# Side-chain replacements in a minibinder against a DUF3331 protein

The starting design was an 87-residue minibinder that lay against a DUF3331 domain-containing protein from Burkholderiaceae, whose sequence here may represent a single domain.

Target: MLTEACRSGNATTQAPVVRVVEVSDDHLLVRWVEPGKCHYGEQKWRLGVASRNGYCVLSNRRIGRGEPAYRPTGRPRPRNYVAMIAVTAIEALYMAVARQID

Starting design: MSKELENFSGVEFEDGKFSIFYNNDKGKVEFIITKKMLLKFRDKFLKRGIDIDNEKENKKKIYEIFVPAAIEYIRMLEEEAKESENQ

Co-folded model of the target and the binder:
Amino acid sequence: MLTEACRSGNATTQAPVVRVVEVSDDHLLVRWVEPGKCHYGEQKWRLGVASRNGYCVLSNRRIGRGEPAYRPTGRPRPRNYVAMIAVTAIEALYMAVARQID
Amino acid sequence: MSKELENFSGVEFEDGKFSIFYNNDKGKVEFIITKKMLLKFRDKFLKRGIDIDNEKENKKKIYEIFVPAAIEYIRMLEEEAKESENQ
């Protein structure tokens, strides 16, 4: 049966769709859609330090433990709590715009 | 189509928001540039003859700046990722 073959296959890796909705002084507003796992319509991410090694979801750069990074907040602890955005991914946007208008 | 076009899906300017759409190995990203962010560059835009408060009449000029800026941004992110793996 075709449905059983689909069930026996590997689960589809469903990457998140990440939308940075707002950049403020000390936080971001992020929409996070990870089908079958979690959906946050407007999640506040606060600037802190990485508690472990990981990767920036915007740039895919490595983030070392102790580096500044934006992290999701909320109660109960969000299912995407390990996700991080590097400060440099935010700063790079301002730099790219500044270079074009100078 | 080039690799740059595949990673860079495009830009939109609608309702005072400028969105950059791109992909990376972890997923799909939309980064919304709000008027609040644009106001940091207001004086520089005015020097280029662009009044960001009059977005309808400046749409073409805004695209002429932000399309290259989006491409540069994505290139900077890719370079940063490569450098982080070589540390």
């Amino acid at each position: 049966m075709l449905t059983e073959a689909c069930r026996s296959g590997n689960a589809t890796t469903q990457a998140p769709v990440v939308r940075v909705v707002e950049v403020s002084d000390d936080h971001l507003l992020v929409r996070w859609v990870e089908p079958g796992k979690c959906h946050y319509g407007e999640q506040k991410w606060r600037l802190g330090v990485a508690s472990r090694n990981g990767y920036c979801v915007l740039s895919n750069r490595r983030i070392g433990r102790g580096e500044p990074a934006y992290r999701p907040t909320g109660r109960p602890r969000p299912r995407n709590y390990v996700a991080m955005i590097a400060v440099t991914a935010i700063e790079a946007l301002y730099m790219a715009v500044a270079r074009q208008i100078d | 189509m080039s690799k740059e076009l595949e990673n860079f899906s495009g830009v939109e300017f609608e309702d005072g928001k400028f969105s950059i759409f791109y992909n990376n190995d972890k997923g799909k990203v939309e980064f919304i540039i709000t008027k609040k962010m644009l106001l940091k560059f207001r004086d520089k835009f005015l020097k280029r003859g662009i009044d960001i408060d009059n977005e309808k009449e400046n749409k073409k000029k805004i695209y002429e700046i932000f399309v290259p800026a989006a491409i540069e941004y994505i290139r900077m992110l890719e370079e940063e990722a490569k450098e982080s793996e070589n540390q």

The binder's third strand paired with the target backbone from Pro16 to Val20, while its second strand hydrogen-bonded to the target's Val57–Leu58 loop. Both binder helices rested on the target helix running from Thr88 to Ile101, and the second reached on to target Arg61 and Arg62.

All structures, and every gain, loss or neutral effect described, were computational estimates rather than measurements. Each step applied several replacements to the working design, the best so far, and was compared with it.

## Step 1: glycine 27 to serine, phenylalanine 31 to aspartate, glutamate 72 to glutamine, glutamine 87 to phenylalanine

Predicted binding was reduced. On the binder's third strand, Phe31 had nestled among target Val20, Val23, Leu58, Ile90 and Leu93. Aspartate abandoned this hydrophobic pocket for a salt bridge with target Arg19, probably a poor exchange. Gln72 also lost the bridge to target Arg99. Ser27 gained a hydrogen bond to the target's Val57 backbone, while Phe87 found no lasting partner.

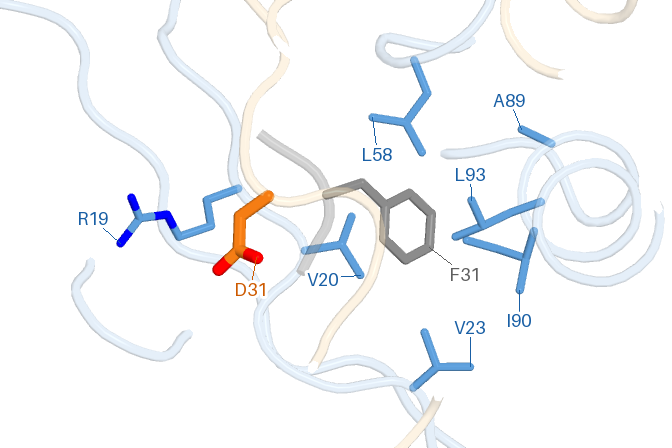
Phenylalanine 31 to aspartate near target Arg19, Val20, Leu58 and Leu93, with the old side chain gray, the new one orange and target residues blue. Dashes in these pictures mark polar contacts in a single prediction; the text counts only contacts that most of the models share.

## Step 2: glutamate 30 to lysine, tyrosine 73 to arginine, glutamate 85 to aspartate

The predicted loss was large, and no reliable complex emerged. Binder Glu30 had formed a salt bridge with target Arg19, which lysine would be expected to repel. Arginine at 73, in the second helix, would bring charge against the target's nonpolar Ala92 and Leu93. Either could have outweighed shortening Glu85 beside target Arg62.

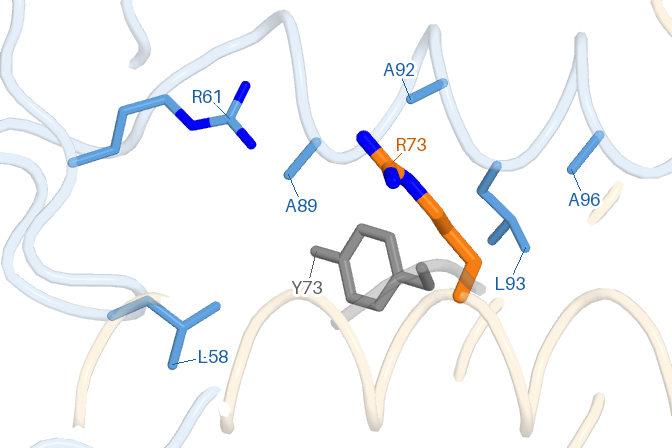
Tyrosine 73 to arginine, with target Ala89, Ala92 and Leu93.

## Step 3: asparagine 24 to phenylalanine, phenylalanine 66 to valine, tyrosine 73 to leucine, glutamate 80 to valine

This variant was inferior by the score. Its new side chains could not reproduce the hydrogen bonds from Asn24 to the target's Val57–Leu58 backbone, from Tyr73 to target Ala89, or from Glu80 to target Thr88. Leu73 still met target Ala92 and Leu93, but Val66 fell short of target Val97. The damage may have been cumulative.

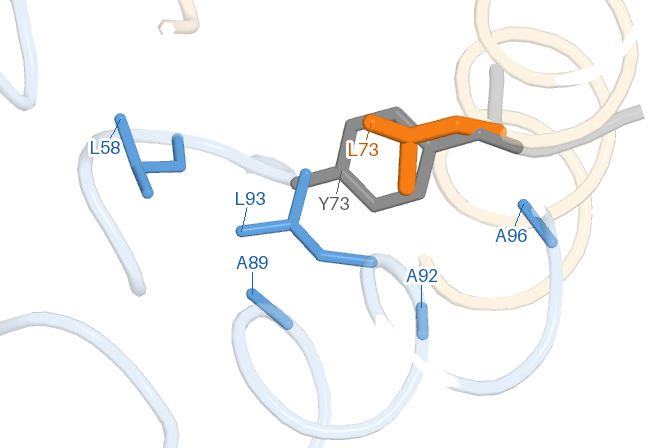
Tyrosine 73 to leucine, with target Ala89, Ala92 and Leu93.

## Step 4: phenylalanine 31 to methionine, isoleucine 32 to leucine, glutamate 72 to isoleucine

Predicted binding was essentially unchanged, and the starting design was retained. Met31 reached less of the pocket but kept target Val20 and Leu93, and Leu32 preserved the strand pairing. Ile72 traded its salt bridge for packing along target Ala96, Arg99 and Gln100. Nonpolar replacements appeared tolerable here, although a gain could have masked a loss.

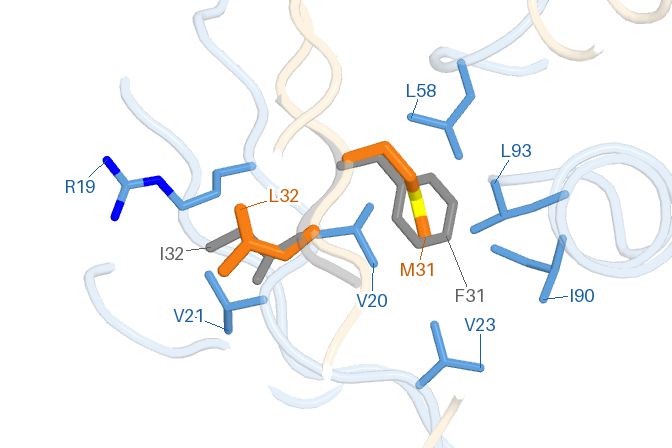
Phenylalanine 31 to methionine and isoleucine 32 to leucine, with target Val20, Val21 and Leu93.

## Step 5: lysine 26 to arginine, lysine 40 to arginine, phenylalanine 45 to tyrosine

Computed binding stayed about level, so these conservative replacements were not kept. Arg26, in a binder loop, added contact with target Tyr55 and a hydrogen bond to target Asn60. In the first helix, Arg40 and Tyr45 lay against target Tyr94 and Ile101, respectively, as their predecessors had.

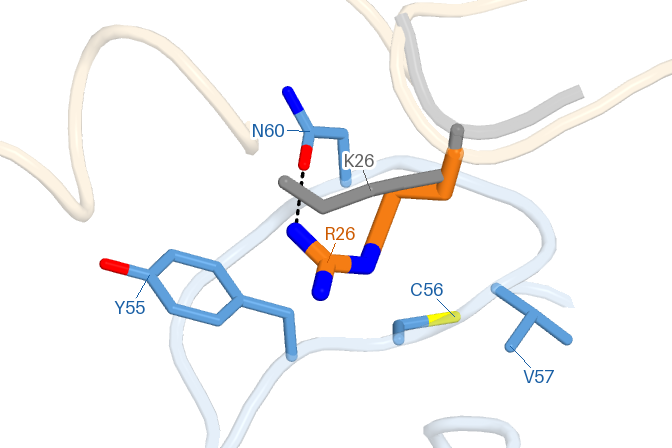
Lysine 26 to arginine, with target Tyr55 and Asn60.

## Step 6: valine 29 to phenylalanine, lysine 44 to histidine, methionine 76 to valine

Computed binding went down sharply. Binder Met76 had stretched across target Ala92, Met95, Ala96 and Arg99, whereas the short valine only grazed Ala92. His44 lost the salt bridge to target Asp102. Phe29 added contact with target Val57, but binder Asn24 lost its hydrogen bond there, perhaps because the ring crowded the loop.

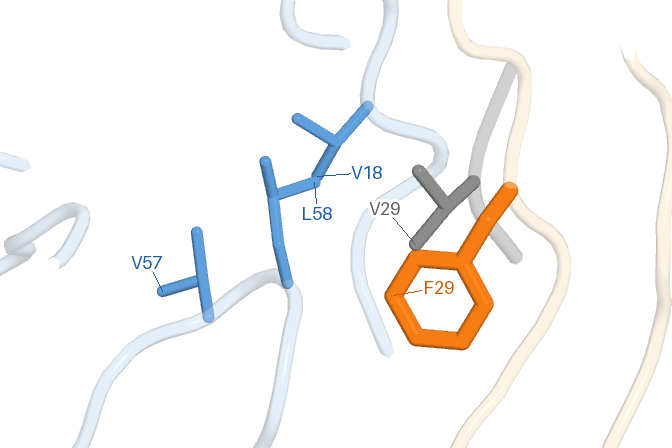
Valine 29 to phenylalanine, with target Val57 and Leu58.

## Step 7: glutamate 30 to leucine, phenylalanine 31 to arginine, phenylalanine 41 to tyrosine, alanine 81 to valine

The result was a predicted loss. Arg31 left the hydrophobic pocket and sat near the like-charged target Arg19, whose salt bridge vanished with Glu30. Leu30 met target Leu58 instead, and several hydrogen bonds along the binder strands disappeared, suggesting disturbed pairing. Tyr41 lost target Tyr94 and Val97, while Val81 stayed against target Arg61.

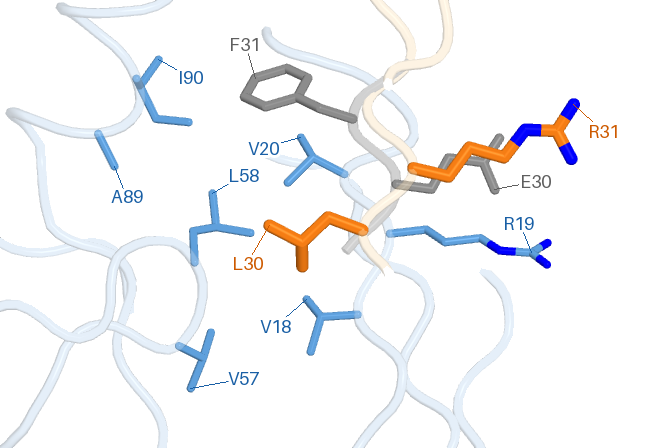
Phenylalanine 31 to arginine and glutamate 30 to leucine, with target Arg19, Val20 and Leu58.

## Step 8: arginine 48 to tyrosine, phenylalanine 66 to isoleucine, glutamate 72 to methionine

Predicted binding was greatly improved, and this variant became the working design. Met72, in the second helix, gave up the salt bridge and lay along target Ala96 and Arg99, where a flexible nonpolar chain may suit the alanine and the arginine's hydrocarbon stem. Tyr48 exchanged a backbone hydrogen bond with target Gln100 for packing on target Ile101. Ile66 scarcely reached target Val97, and binder Ala69 shifted from target Gln100 to Ala96.

No replacement could be credited alone. Isoleucine had made similar contacts at 72 in a neutral step, so the size of the gain remained partly unexplained.

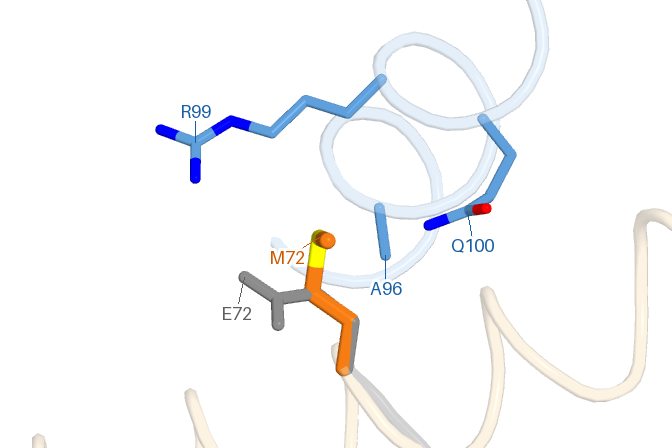
Glutamate 72 to methionine, with target Ala96, Arg99 and Gln100.

## Step 9: glutamate 30 to leucine, isoleucine 32 to leucine, leucine 77 to glutamate

This combination was far inferior by the score and gave no dependable binding geometry. Leu32 had been tolerated earlier, which cast more suspicion on the other replacements. Leu30 again removed the charge partner of target Arg19, and Glu77 put a carboxylate where the second helix had covered target Ser59 and Ala89.

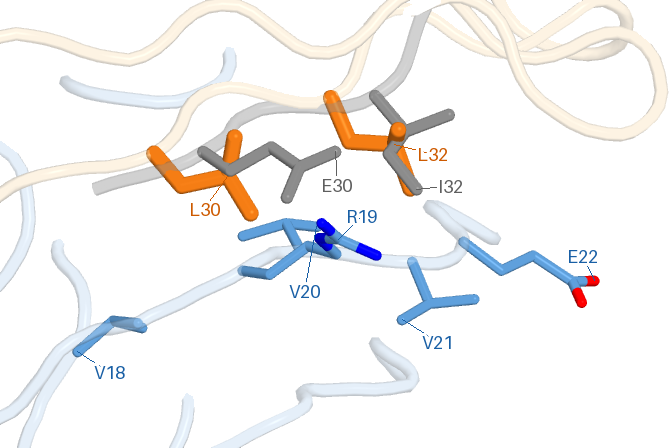
Glutamate 30 to leucine and isoleucine 32 to leucine, with target Arg19, Val20 and Val21.

## Step 10: aspartate 25 to tyrosine, phenylalanine 31 to leucine, serine 84 to tyrosine

Computed binding went down. Leu31 kept only target Val20 and Leu93, but so had methionine in a neutral step, making the emptier pocket an incomplete explanation. Tyr84, late in the second helix, lost serine's hydrogen bond to the target's Arg62 backbone. Tyr25 settled against target Asn60, while binder Lys26 lost its hold there.

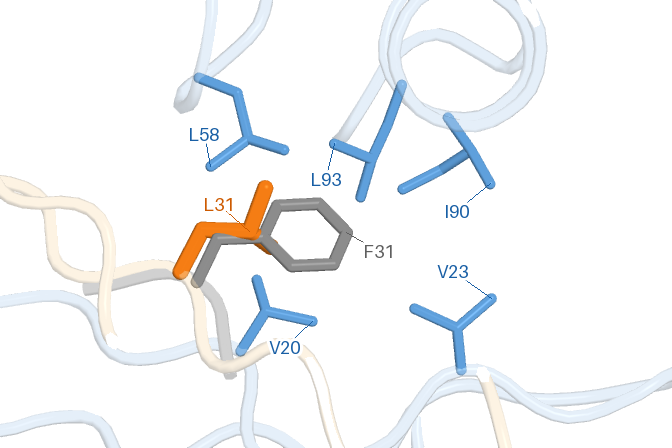
Phenylalanine 31 to leucine, with target Val20, Val23, Leu58, Ile90 and Leu93.

## Step 11: aspartate 25 to tyrosine, phenylalanine 41 to alanine, methionine 76 to arginine

A large predicted loss followed, with no trustworthy placement of the binder. Phe41, in the first helix, had covered target Tyr94, Val97, Ala98 and Ile101, a patch that alanine could hardly span. Arg76 introduced charge where methionine had met target Ala92 and Met95. Both seemed likelier causes than the peripheral Tyr25.

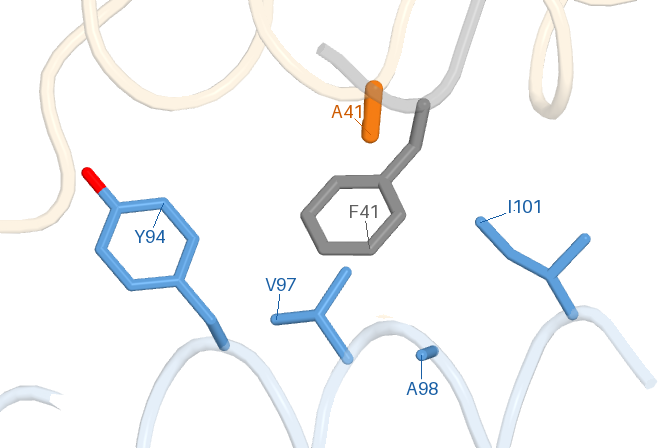
Phenylalanine 41 to alanine, with target Tyr94, Val97, Ala98 and Ile101.

## Step 12: aspartate 25 to serine, lysine 36 to phenylalanine, phenylalanine 41 to tyrosine, alanine 81 to leucine

Predicted binding was much reduced. Tyr41 this time kept the whole patch and added a hydrogen bond to the target's Tyr94 backbone, so its contacts did not explain the result. Phe36 surrendered the salt bridge to target Glu22 for packing on target Val23 and Ser24. Leu81 moved from target Arg61 to Asn60, Ser25 made no stable contact, and binder Lys26 and Lys28 lost hydrogen bonds.

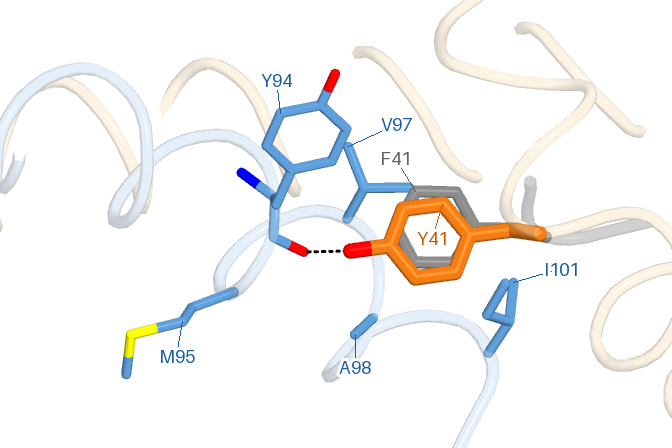
Phenylalanine 41 to tyrosine, with target Tyr94, Val97, Ala98 and Ile101.

## Step 13: asparagine 24 to glycine, phenylalanine 41 to alanine, glutamate 80 to leucine, glutamate 85 to isoleucine

Computed binding fell steeply, and the complex could not be modelled with confidence. Besides removing the ring at 41 again, this step stripped the polar groups that had linked Asn24 to the target's Val57–Leu58 loop, Glu80 to target Arg61 and Thr88, and Glu85 to target Tyr55. Their contributions could not be separated.

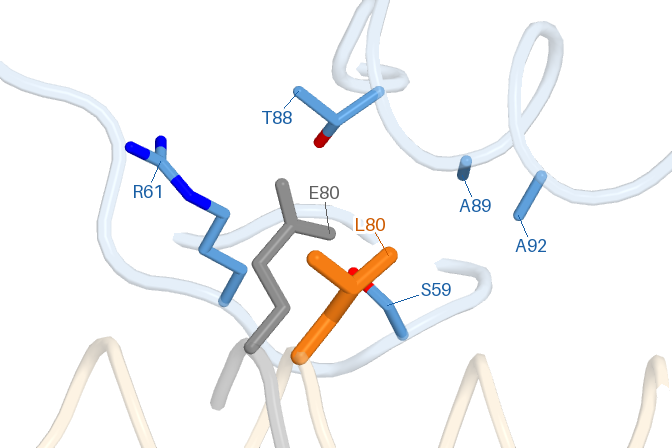
Glutamate 80 to leucine, with target Arg61 and Thr88.

## Step 14: isoleucine 32 to valine, tyrosine 48 to lysine, proline 68 to glycine, tyrosine 73 to phenylalanine

The variant was superior by the score, and all its replacements entered the working design. Phe73 kept its ring against target Ala92 and Leu93, suggesting that the lost hydrogen bond to target Ala89 was dispensable. Val32, well suited to a strand, maintained the pairing and added packing with target Val20. Lys48 retained target Ile101 and reached the acidic Asp102, to which binder Lys44 also formed a salt bridge. Gly68 largely relinquished target Gln100. Which replacement drove the gain was unresolved.

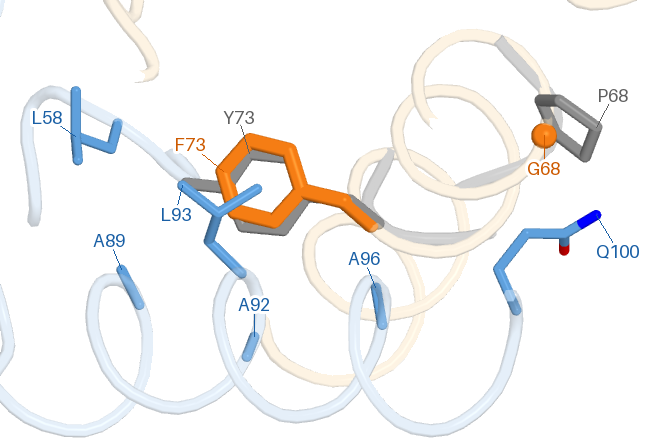
Tyrosine 73 to phenylalanine and proline 68 to glycine, with target Ala92, Leu93 and Gln100.

## Step 15: phenylalanine 41 to isoleucine, serine 84 to tyrosine, glutamine 87 to aspartate

Predicted binding was reduced. Ile41 touched only target Val97, suggesting that hydrophobicity without the ring's breadth was insufficient. Tyr84 remained against target Arg61, and the backbones of binder residues 84, 85 and 87 hydrogen-bonded to target Arg62, apparently without making up the deficit.

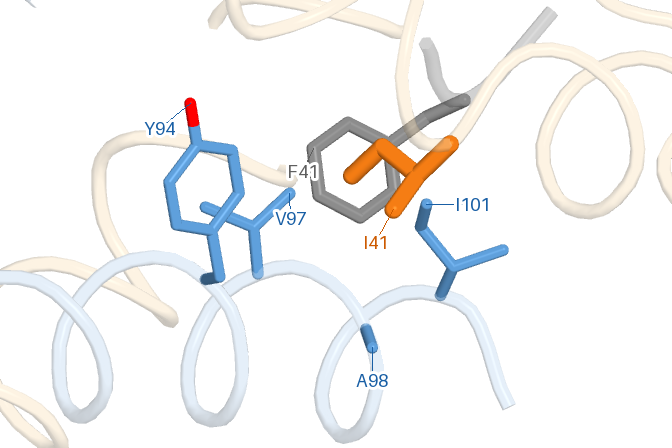
Phenylalanine 41 to isoleucine, with target Tyr94, Val97, Ala98 and Ile101.

## Step 16: asparagine 24 to proline, lysine 48 to tryptophan, phenylalanine 73 to glutamine

These replacements brought a large predicted loss and no credible arrangement of the chains. Proline could not donate Asn24's hydrogen bonds to the target loop and may have distorted the second strand. Gln73 put a polar amide where a ring had covered target Ala92 and Leu93, and Trp48 removed the positive charge near target Asp102.

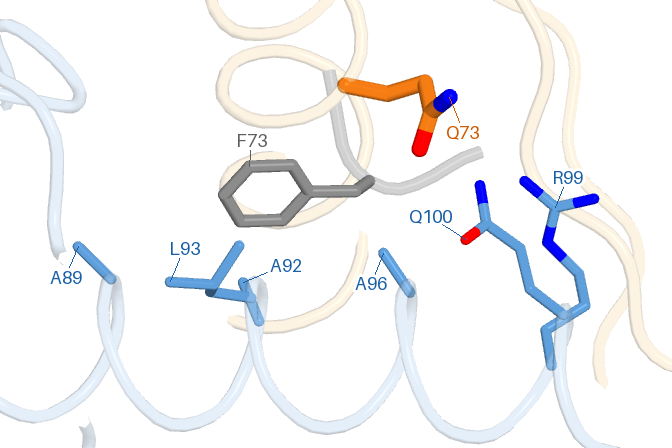
Phenylalanine 73 to glutamine, with target Ala92, Leu93 and Ala96.

## Step 17: lysine 28 to aspartate, methionine 72 to leucine, glutamate 80 to glutamine

Computed binding held roughly steady, and the working design was retained. Leu72 reproduced methionine's packing on target Ala96 and Arg99. Gln80 lost the salt bridge to target Arg61 but hydrogen-bonded to both the side chain and backbone of target Thr88, so polarity may have mattered more than charge. Asp28 only brushed target Pro16 to Val18, with no evident net cost.

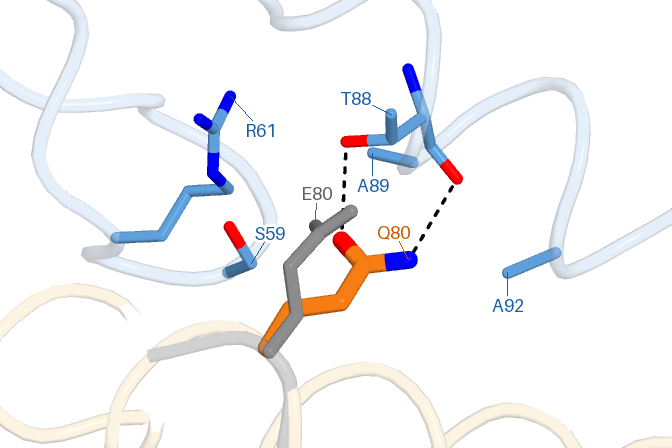
Glutamate 80 to glutamine, with target Arg61 and Thr88.

## The final design and the target's preferences

The best design came from step 14. It differed from the start by Val32, Lys48, Ile66, Gly68, Met72 and Phe73, and had a confidently modelled interface with much improved predicted binding.

Final design: MSKELENFSGVEFEDGKFSIFYNNDKGKVEFVITKKMLLKFRDKFLKKGIDIDNEKENKKKIYEIIVGAAIMFIRMLEEEAKESENQ

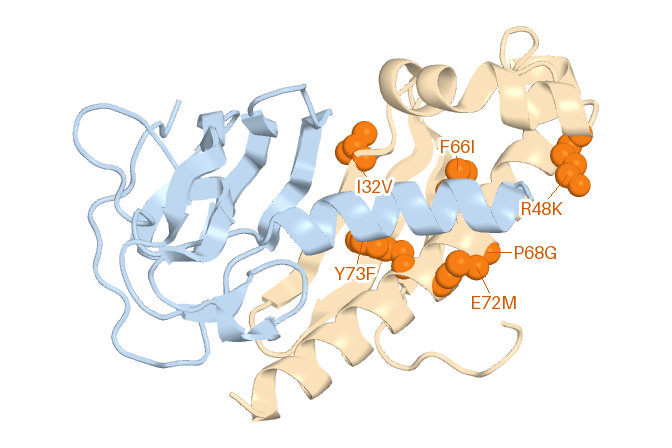
The final complex, with the target pale blue, the binder pale orange and side chains differing from the start as orange spheres.

Because replacements came in groups, preferences at single positions remained inferences. The predictions favored a paired strand at binder positions 28 to 32, with Glu30 facing target Arg19 and phenylalanine, or possibly methionine, at 31 in the pocket by target Val20 and Leu93. Along the target helix, they favored phenylalanine at binder position 41, methionine or leucine at 72, an aromatic ring at 73, and nonpolar Met76 and Leu77. Around this core, they favored Asn24 at the target loop, Lys36 near target Glu22, lysines near target Asp102, and glutamate or glutamine at 80 beside target Thr88.

The patterns to avoid, by these predictions, were charge at binder positions 31, 73, 76 or 77, smaller side chains at 41 or 76, and removal of the polar groups at 24, 30 and 80.